# An antibody Fv against an SCP2 domain

The binder covered a patch of strands and loops on the SCP2 sterol-binding domain-containing protein of a Candidatus Helarchaeota archaeon. This surface combined exposed isoleucines and aromatic rings with acidic and basic side chains.

Target sequence: MDEIKGLVDRIYTDSNLKAEVASWIDKYDGKIIEFQIGESSISVILTKERWKLIEDSYPSPDVTFISSKEVFTDLIKGSLKISQGLKGEKLQVYGNFHDLKEFFEIIKKGR

Starting heavy and light variable domains: VH: QVQLVQSGAEVKKPGSSVKVSCKASGGSFSSRFNAISWVRQAPGQGLEWMGGIRPSDGSANYAQKFQGRVTITADESTSTAYMELSSLRSEDTAVYYCARQDLLIGADVWGQGTTVTVSS VL: DIQMTQSPSSVSTSVGDRVTITCRASQDIRIWVAWYQQKPGKAPKLLIYDAKTLKSGVPSRFSGSGSGTDFTLTISTLQPEDFATYYCQQDLKRTYTFGGGTKVDIK

All complexes here were modeled, and every binding outcome was a prediction drawn from them, not a measurement. Residues are numbered sequentially along each chain. Each design was built on and compared with the incumbent, the best design up to that point.

## The central strand and its flanks

The first design carried heavy-chain L104Y in CDR-H3. The leucine had rested against target T47 and K52, with its backbone hydrogen-bonded to R50. With this substitution, engagement with the target was predicted to be impaired. The tyrosine kept the backbone bond and touched target I45, T47 and R50, but left K52, while heavy-chain R32 lost its bond to the target S60 backbone. A rigid ring may have fitted this site poorly. Leucine stayed.

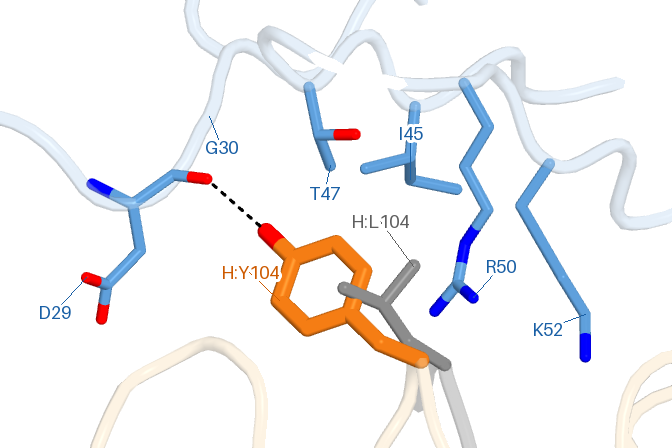
Heavy-chain L104Y near target I45, T47, R50 and K52, with the old side chain in gray, the new one in orange and target residues in blue. These views use one predicted model apiece and draw its polar contacts as dashes; the text goes by what most predictions agree on, which may be fewer bonds.

Light-chain D91N altered a CDR-L3 aspartate that formed a salt bridge with target K52. Its predicted effect on binding was roughly neutral. The asparagine only grazed target K52 and L53, suggesting that the bridge contributed little net energy, as can happen when charges must shed water to pair. The incumbent stood.

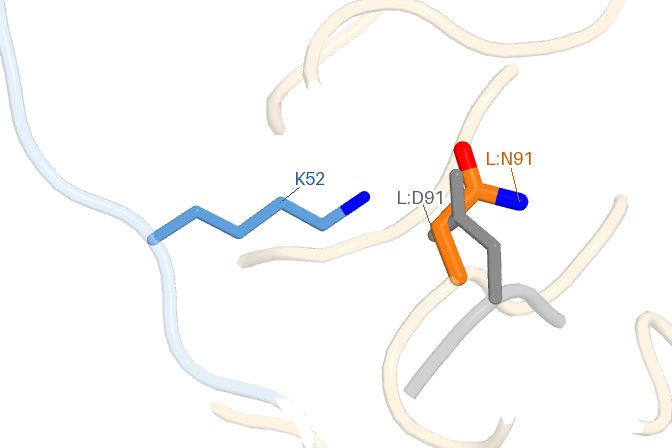
Light-chain D91N beside target K52.

Heavy-chain S59K and light-chain K93R came together. The serine had lain against target P59, and the lysine against target E55. Grafting both onto the incumbent left its modeled grip about the same. The arginine added a salt bridge to E55, while the new lysine hardly reached P59. The changes may have offset each other, or both may have mattered little. Neither was kept.

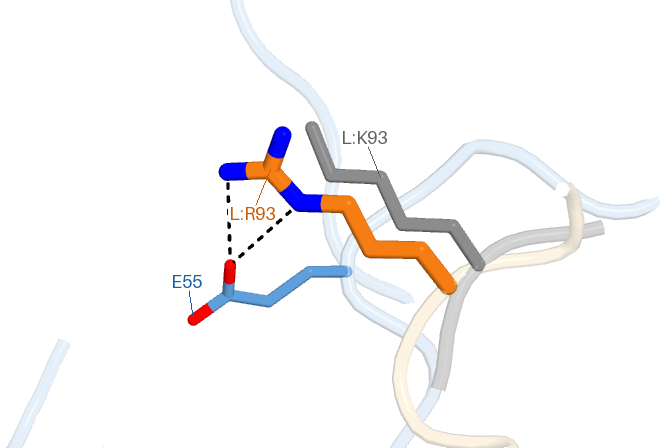
Light-chain K93R beside target E55.

Light-chain R30Y replaced a CDR-L1 arginine that leaned on target W51. Predicted binding rose. The tyrosine touched both W51 and the helix residue K5 of the target. Light-chain W32 gained a hydrogen bond to the target L53 backbone, and light-chain L92 reached target I54. A neutral ring plausibly suited a site between tryptophan and lysine better than a positive charge did. The gain came despite light-chain D28 nearing the like-charged target D2 and some lost heavy-chain contacts. This design became the incumbent.

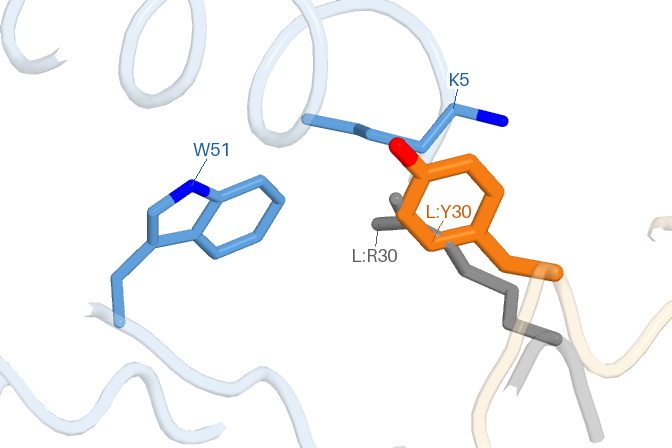
Light-chain R30Y with target K5 and W51.

## CDR-H3 and its neighbors

Heavy-chain L104P changed a leucine that now touched target I45 and K52 and still bonded to the R50 backbone region through its own main chain. The computed result was weaker binding. Proline kept a hydrogen bond to R50 but lay against T47 instead, and neighboring heavy-chain L103 lost its backbone bond to target K52. The short, constrained ring probably disturbed the loop's fit along the strand. New light-chain contacts with target D9 and R50 did not compensate, and the substitution was dropped.

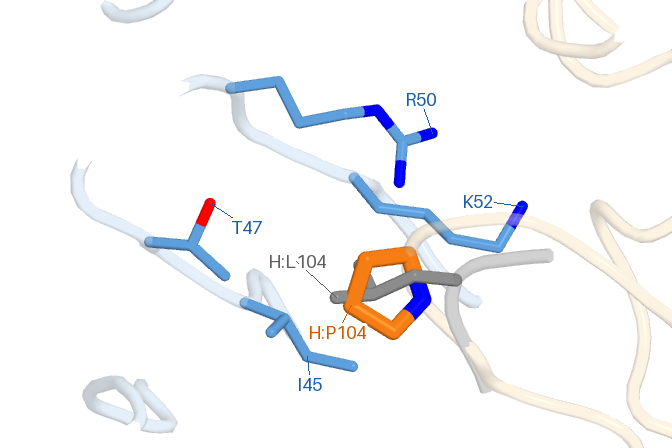
Heavy-chain L104P among target I45, T47, R50 and K52.

The next design combined heavy-chain L103P/I105R with light-chain Y30K. L103 had covered target I45, I54 and Y58, I105 had brushed target R50, and Y30 had touched target K5 and W51. Engagement was expected to suffer. Of the leucine's nonpolar partners, proline retained only I45, and the arginine brought positive charge close to R50. The lysine paired with target D2 but abandoned W51. Lost packing and repulsion were both plausible causes, though they could not be separated. The incumbent remained.

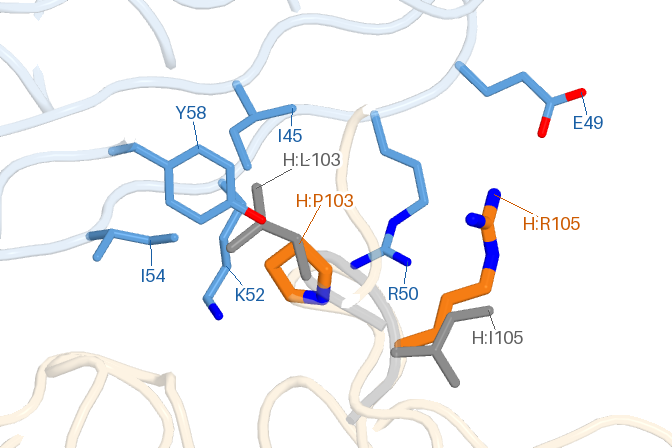
Heavy-chain L103P/I105R with target I45, R50, K52, I54 and Y58.

Heavy-chain R54H/L104M paired substitutions in CDR-H2 and CDR-H3. The arginine had lain against target Y58 and P59 and bonded to the P59 backbone, while the leucine touched I45 and K52. The predicted effect, judged against the incumbent, was an improvement. Histidine kept the packing and hydrogen-bonded to Y58. Methionine spread across target I45, T47, R50, W51 and K52 with the backbone bond intact. Its flexible, unbranched chain may have followed this surface better than leucine, tyrosine or proline, although neither substitution was tested alone. Both were carried forward.

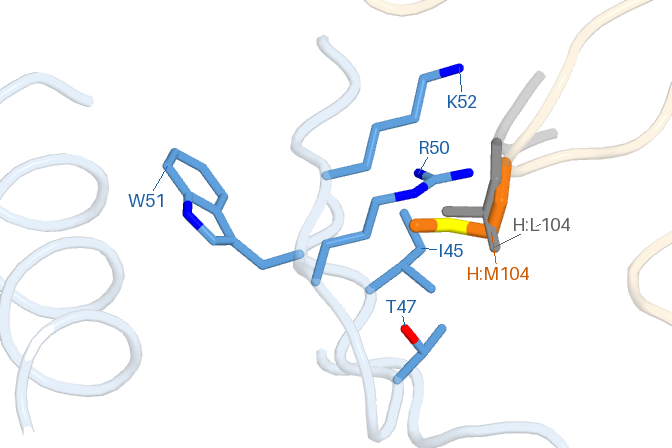
Heavy-chain L104M against target I45, T47, R50, W51 and K52.

Heavy-chain L103F enlarged a residue that sat on target I45 and Y58 and made a backbone bond to K52. Adding it loosened the modeled grip. Phenylalanine kept the same partners, so the contacts did not explain the loss. Leucine was retained.

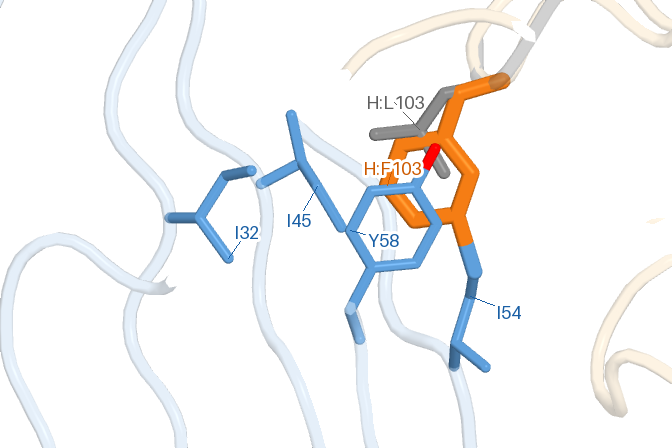
Heavy-chain L103F near target I32, I45, I54 and Y58.

## The target loops around D29 and Y58

In heavy-chain F33Y/H54R, the phenylalanine had nestled against target D29, G30, I32 and I45, and the histidine had touched Y58 and P59 and bonded to Y58. Predicted binding dropped. Tyrosine gained a bond to the G30 backbone but lost I45, and the restored arginine lacked the bond to Y58. A hydroxyl may have drawn the ring away from its nonpolar seat, but either substitution could have been responsible. Both were discarded.

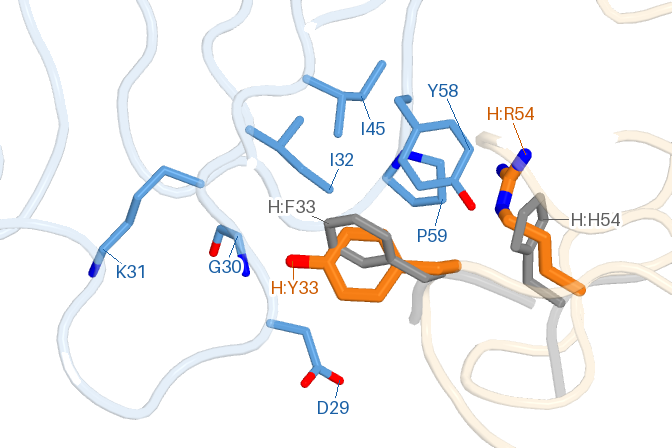
Heavy-chain F33Y/H54R with target D29, G30, I32, I45, Y58 and P59.

Light-chain R94K altered an arginine that stretched over target I54, D56 and Y58, hydrogen-bonding with D56 and the S57 backbone. Computed binding was essentially unaltered. Lysine lost I54 and the D56 bond but kept the rest, and light-chain K93 gained a salt bridge to target E55. Another long, basic side chain apparently served about as well. The incumbent kept arginine.

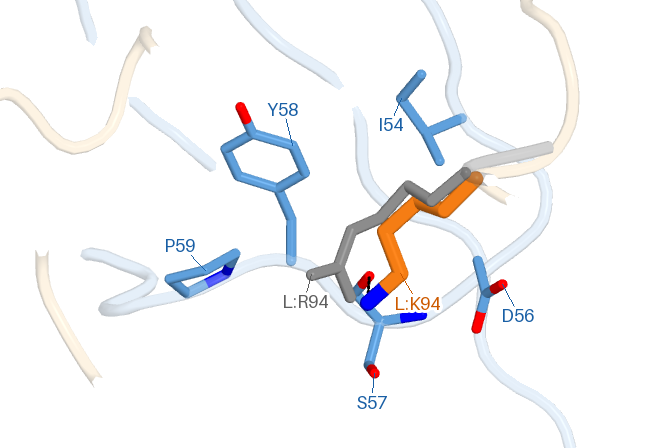
Light-chain R94K near target I54, D56, S57 and Y58.

Heavy-chain R32T was then combined with light-chain Y30F/R94G. R32 had formed a salt bridge with target D62, touched I32 and made hydrogen bonds involving the backbone at G30, Y58 and S60. Y30 had rested on target W51, and R94 had spanned the I54 to Y58 stretch. Engagement was predicted to be severely impaired. The Fv adopted a different pose, with threonine barely reaching target K18, phenylalanine on I54 and Y58, and glycine bonded to E49. Removing both arginines probably released anchors for the original orientation, though no single substitution could be blamed. None was kept.

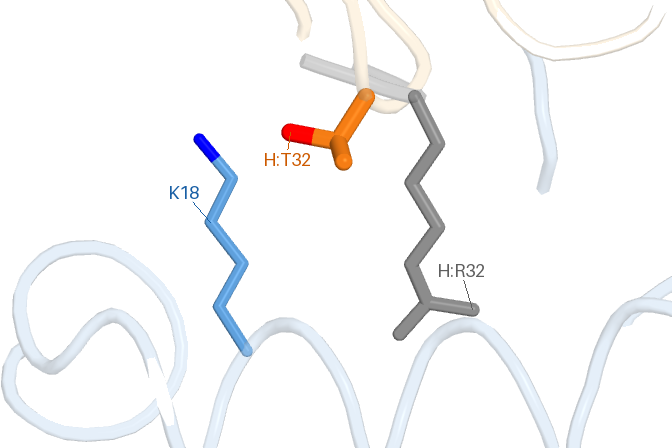
Heavy-chain R32T near target K18, with the old binder laid onto the new pose.

Heavy-chain S31R/A35N came with light-chain K55Q. The serine had only skimmed target D29, and the other two residues had no steady target contact. The modeled effect on binding was an improvement. Arginine formed a salt bridge with D29, and asparagine hydrogen-bonded to target Y58, while heavy-chain H54 gave up its own bond to that residue. The glutamine made no lasting contact. The new polar pairings offered a likely explanation, but their shares were unresolved. All three entered the incumbent.

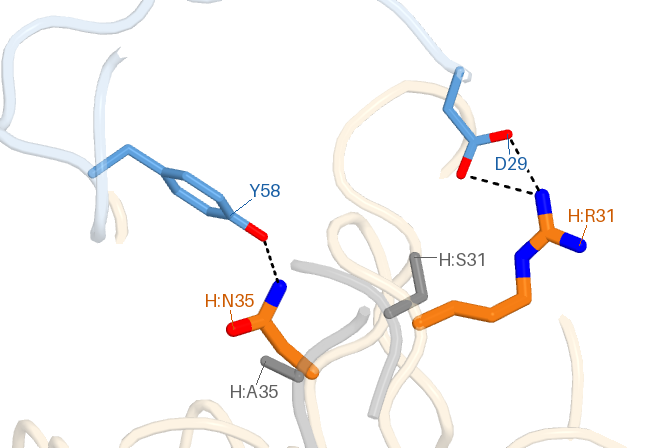
Heavy-chain S31R/A35N with target D29 and Y58.

## Around W51, K52 and E55

Light-chain Y30A/K93L replaced the tyrosine on target K5 and W51 and the lysine on target E55. Grafting this pair onto the incumbent greatly loosened its predicted grip. Alanine made no steady contact, while leucine still lay against E55. Loss of the ring fitted the earlier gain from R30Y, but replacing a positive charge beside glutamate with a nonpolar group may also have cost something. The incumbent was unchanged.

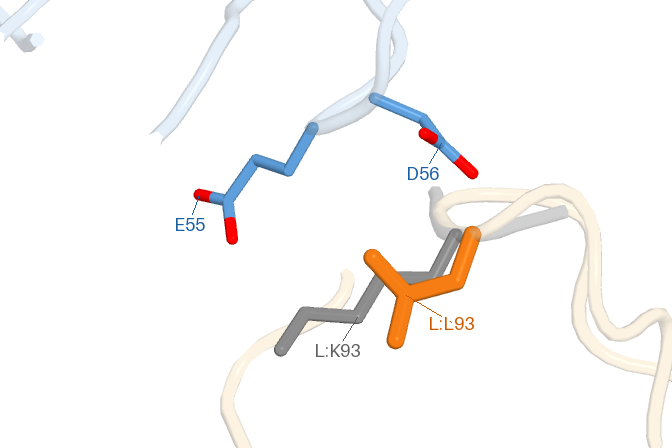
Light-chain K93L beside target E55 and D56.

Heavy-chain R31N/M104D changed the arginine paired with target D29 and the methionine spanning I45, T47 and R50 to K52. Predicted binding fell sharply. Asparagine kept a hydrogen bond to D29. Aspartate formed a salt bridge with R50 but lost the methionine's packing, and other contacts with target W51 and Y58 disappeared. The new charge pair probably could not repay the lost nonpolar cover, though the weaker D29 pairing may have contributed. Neither substitution was adopted.

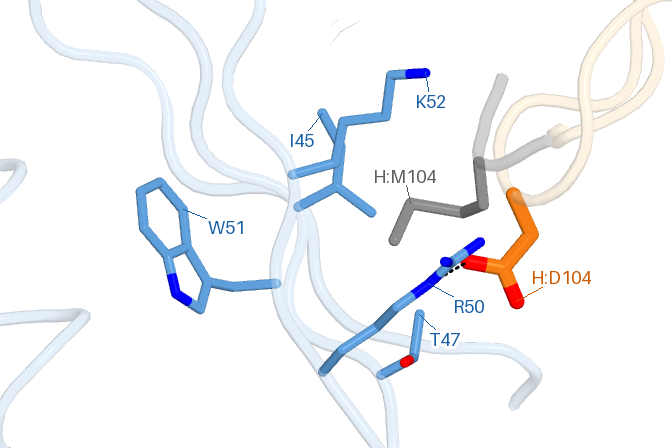
Heavy-chain M104D among target I45, T47, R50, W51 and K52.

Heavy-chain D57M was combined with light-chain D28S/D91Y. D57 had touched target P59, D28 had no steady partner, and D91 had formed the salt bridge to target K52. The computation gave weaker binding. Methionine stayed on P59 and serine remained free, while tyrosine lay against K52 and made a backbone bond to it. Heavy-chain L103 lost its bond to K52, and light-chain Y30 lost target W51. Since D91N had been tolerated, crowding by the ring seemed likelier than the missing charge, although the other substitutions were not excluded. The incumbent held.

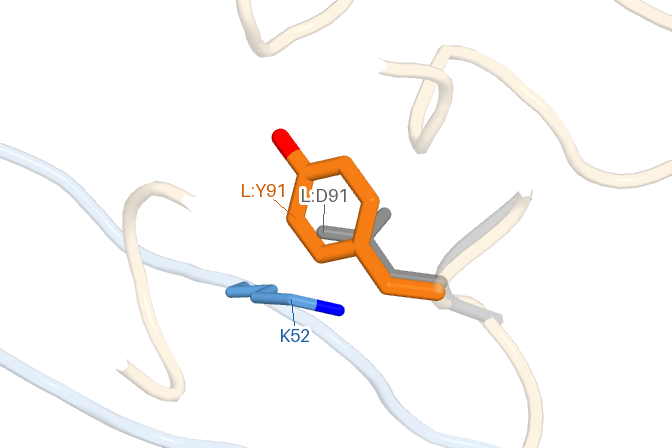
Light-chain D91Y beside target K52.

## The resulting interface

The best design overall carried heavy-chain S31R/A35N/R54H/L104M and light-chain R30Y/K55Q. It was predicted to bind far better than the start, with a confidently modeled interface.

Final sequences: VH: QVQLVQSGAEVKKPGSSVKVSCKASGGSFSRRFNNISWVRQAPGQGLEWMGGIHPSDGSANYAQKFQGRVTITADESTSTAYMELSSLRSEDTAVYYCARQDLMIGADVWGQGTTVTVSS VL: DIQMTQSPSSVSTSVGDRVTITCRASQDIYIWVAWYQQKPGKAPKLLIYDAKTLQSGVPSRFSGSGSGTDFTLTISTLQPEDFATYYCQQDLKRTYTFGGGTKVDIK

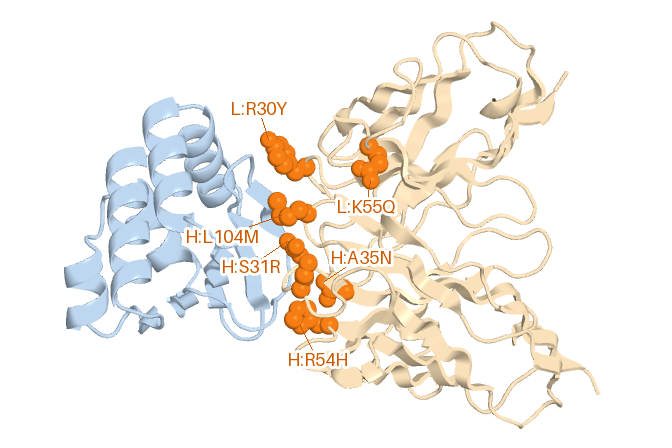
The final complex, with the target in pale blue, the binder in pale orange and side chains that differ from the start as orange spheres.

The predictions favored nonpolar cover over target I45 and the W51 to Y58 stretch, held by backbone hydrogen bonds along the strand. That meant leucine at heavy-chain 103, flexible methionine at heavy-chain 104 and tyrosine at light-chain 30, the only individually isolated gain. Heavy-chain F33 covered target I32 and I45. Around this core, the favored design set heavy-chain R31 and R32 against target D29 and D62, and heavy-chain N35 and H54 against Y58. A long basic residue suited light-chain 94, while the charge at light-chain 91 appeared dispensable.

The predictions disfavored aromatic rings at heavy-chain 103 and 104 and proline at 104. On evidence from combined substitutions, they also argued against proline at heavy-chain 103, positive charge near target R50, removing both anchoring arginines, and trading packing at heavy-chain 104 or light-chain 30 for a salt bridge.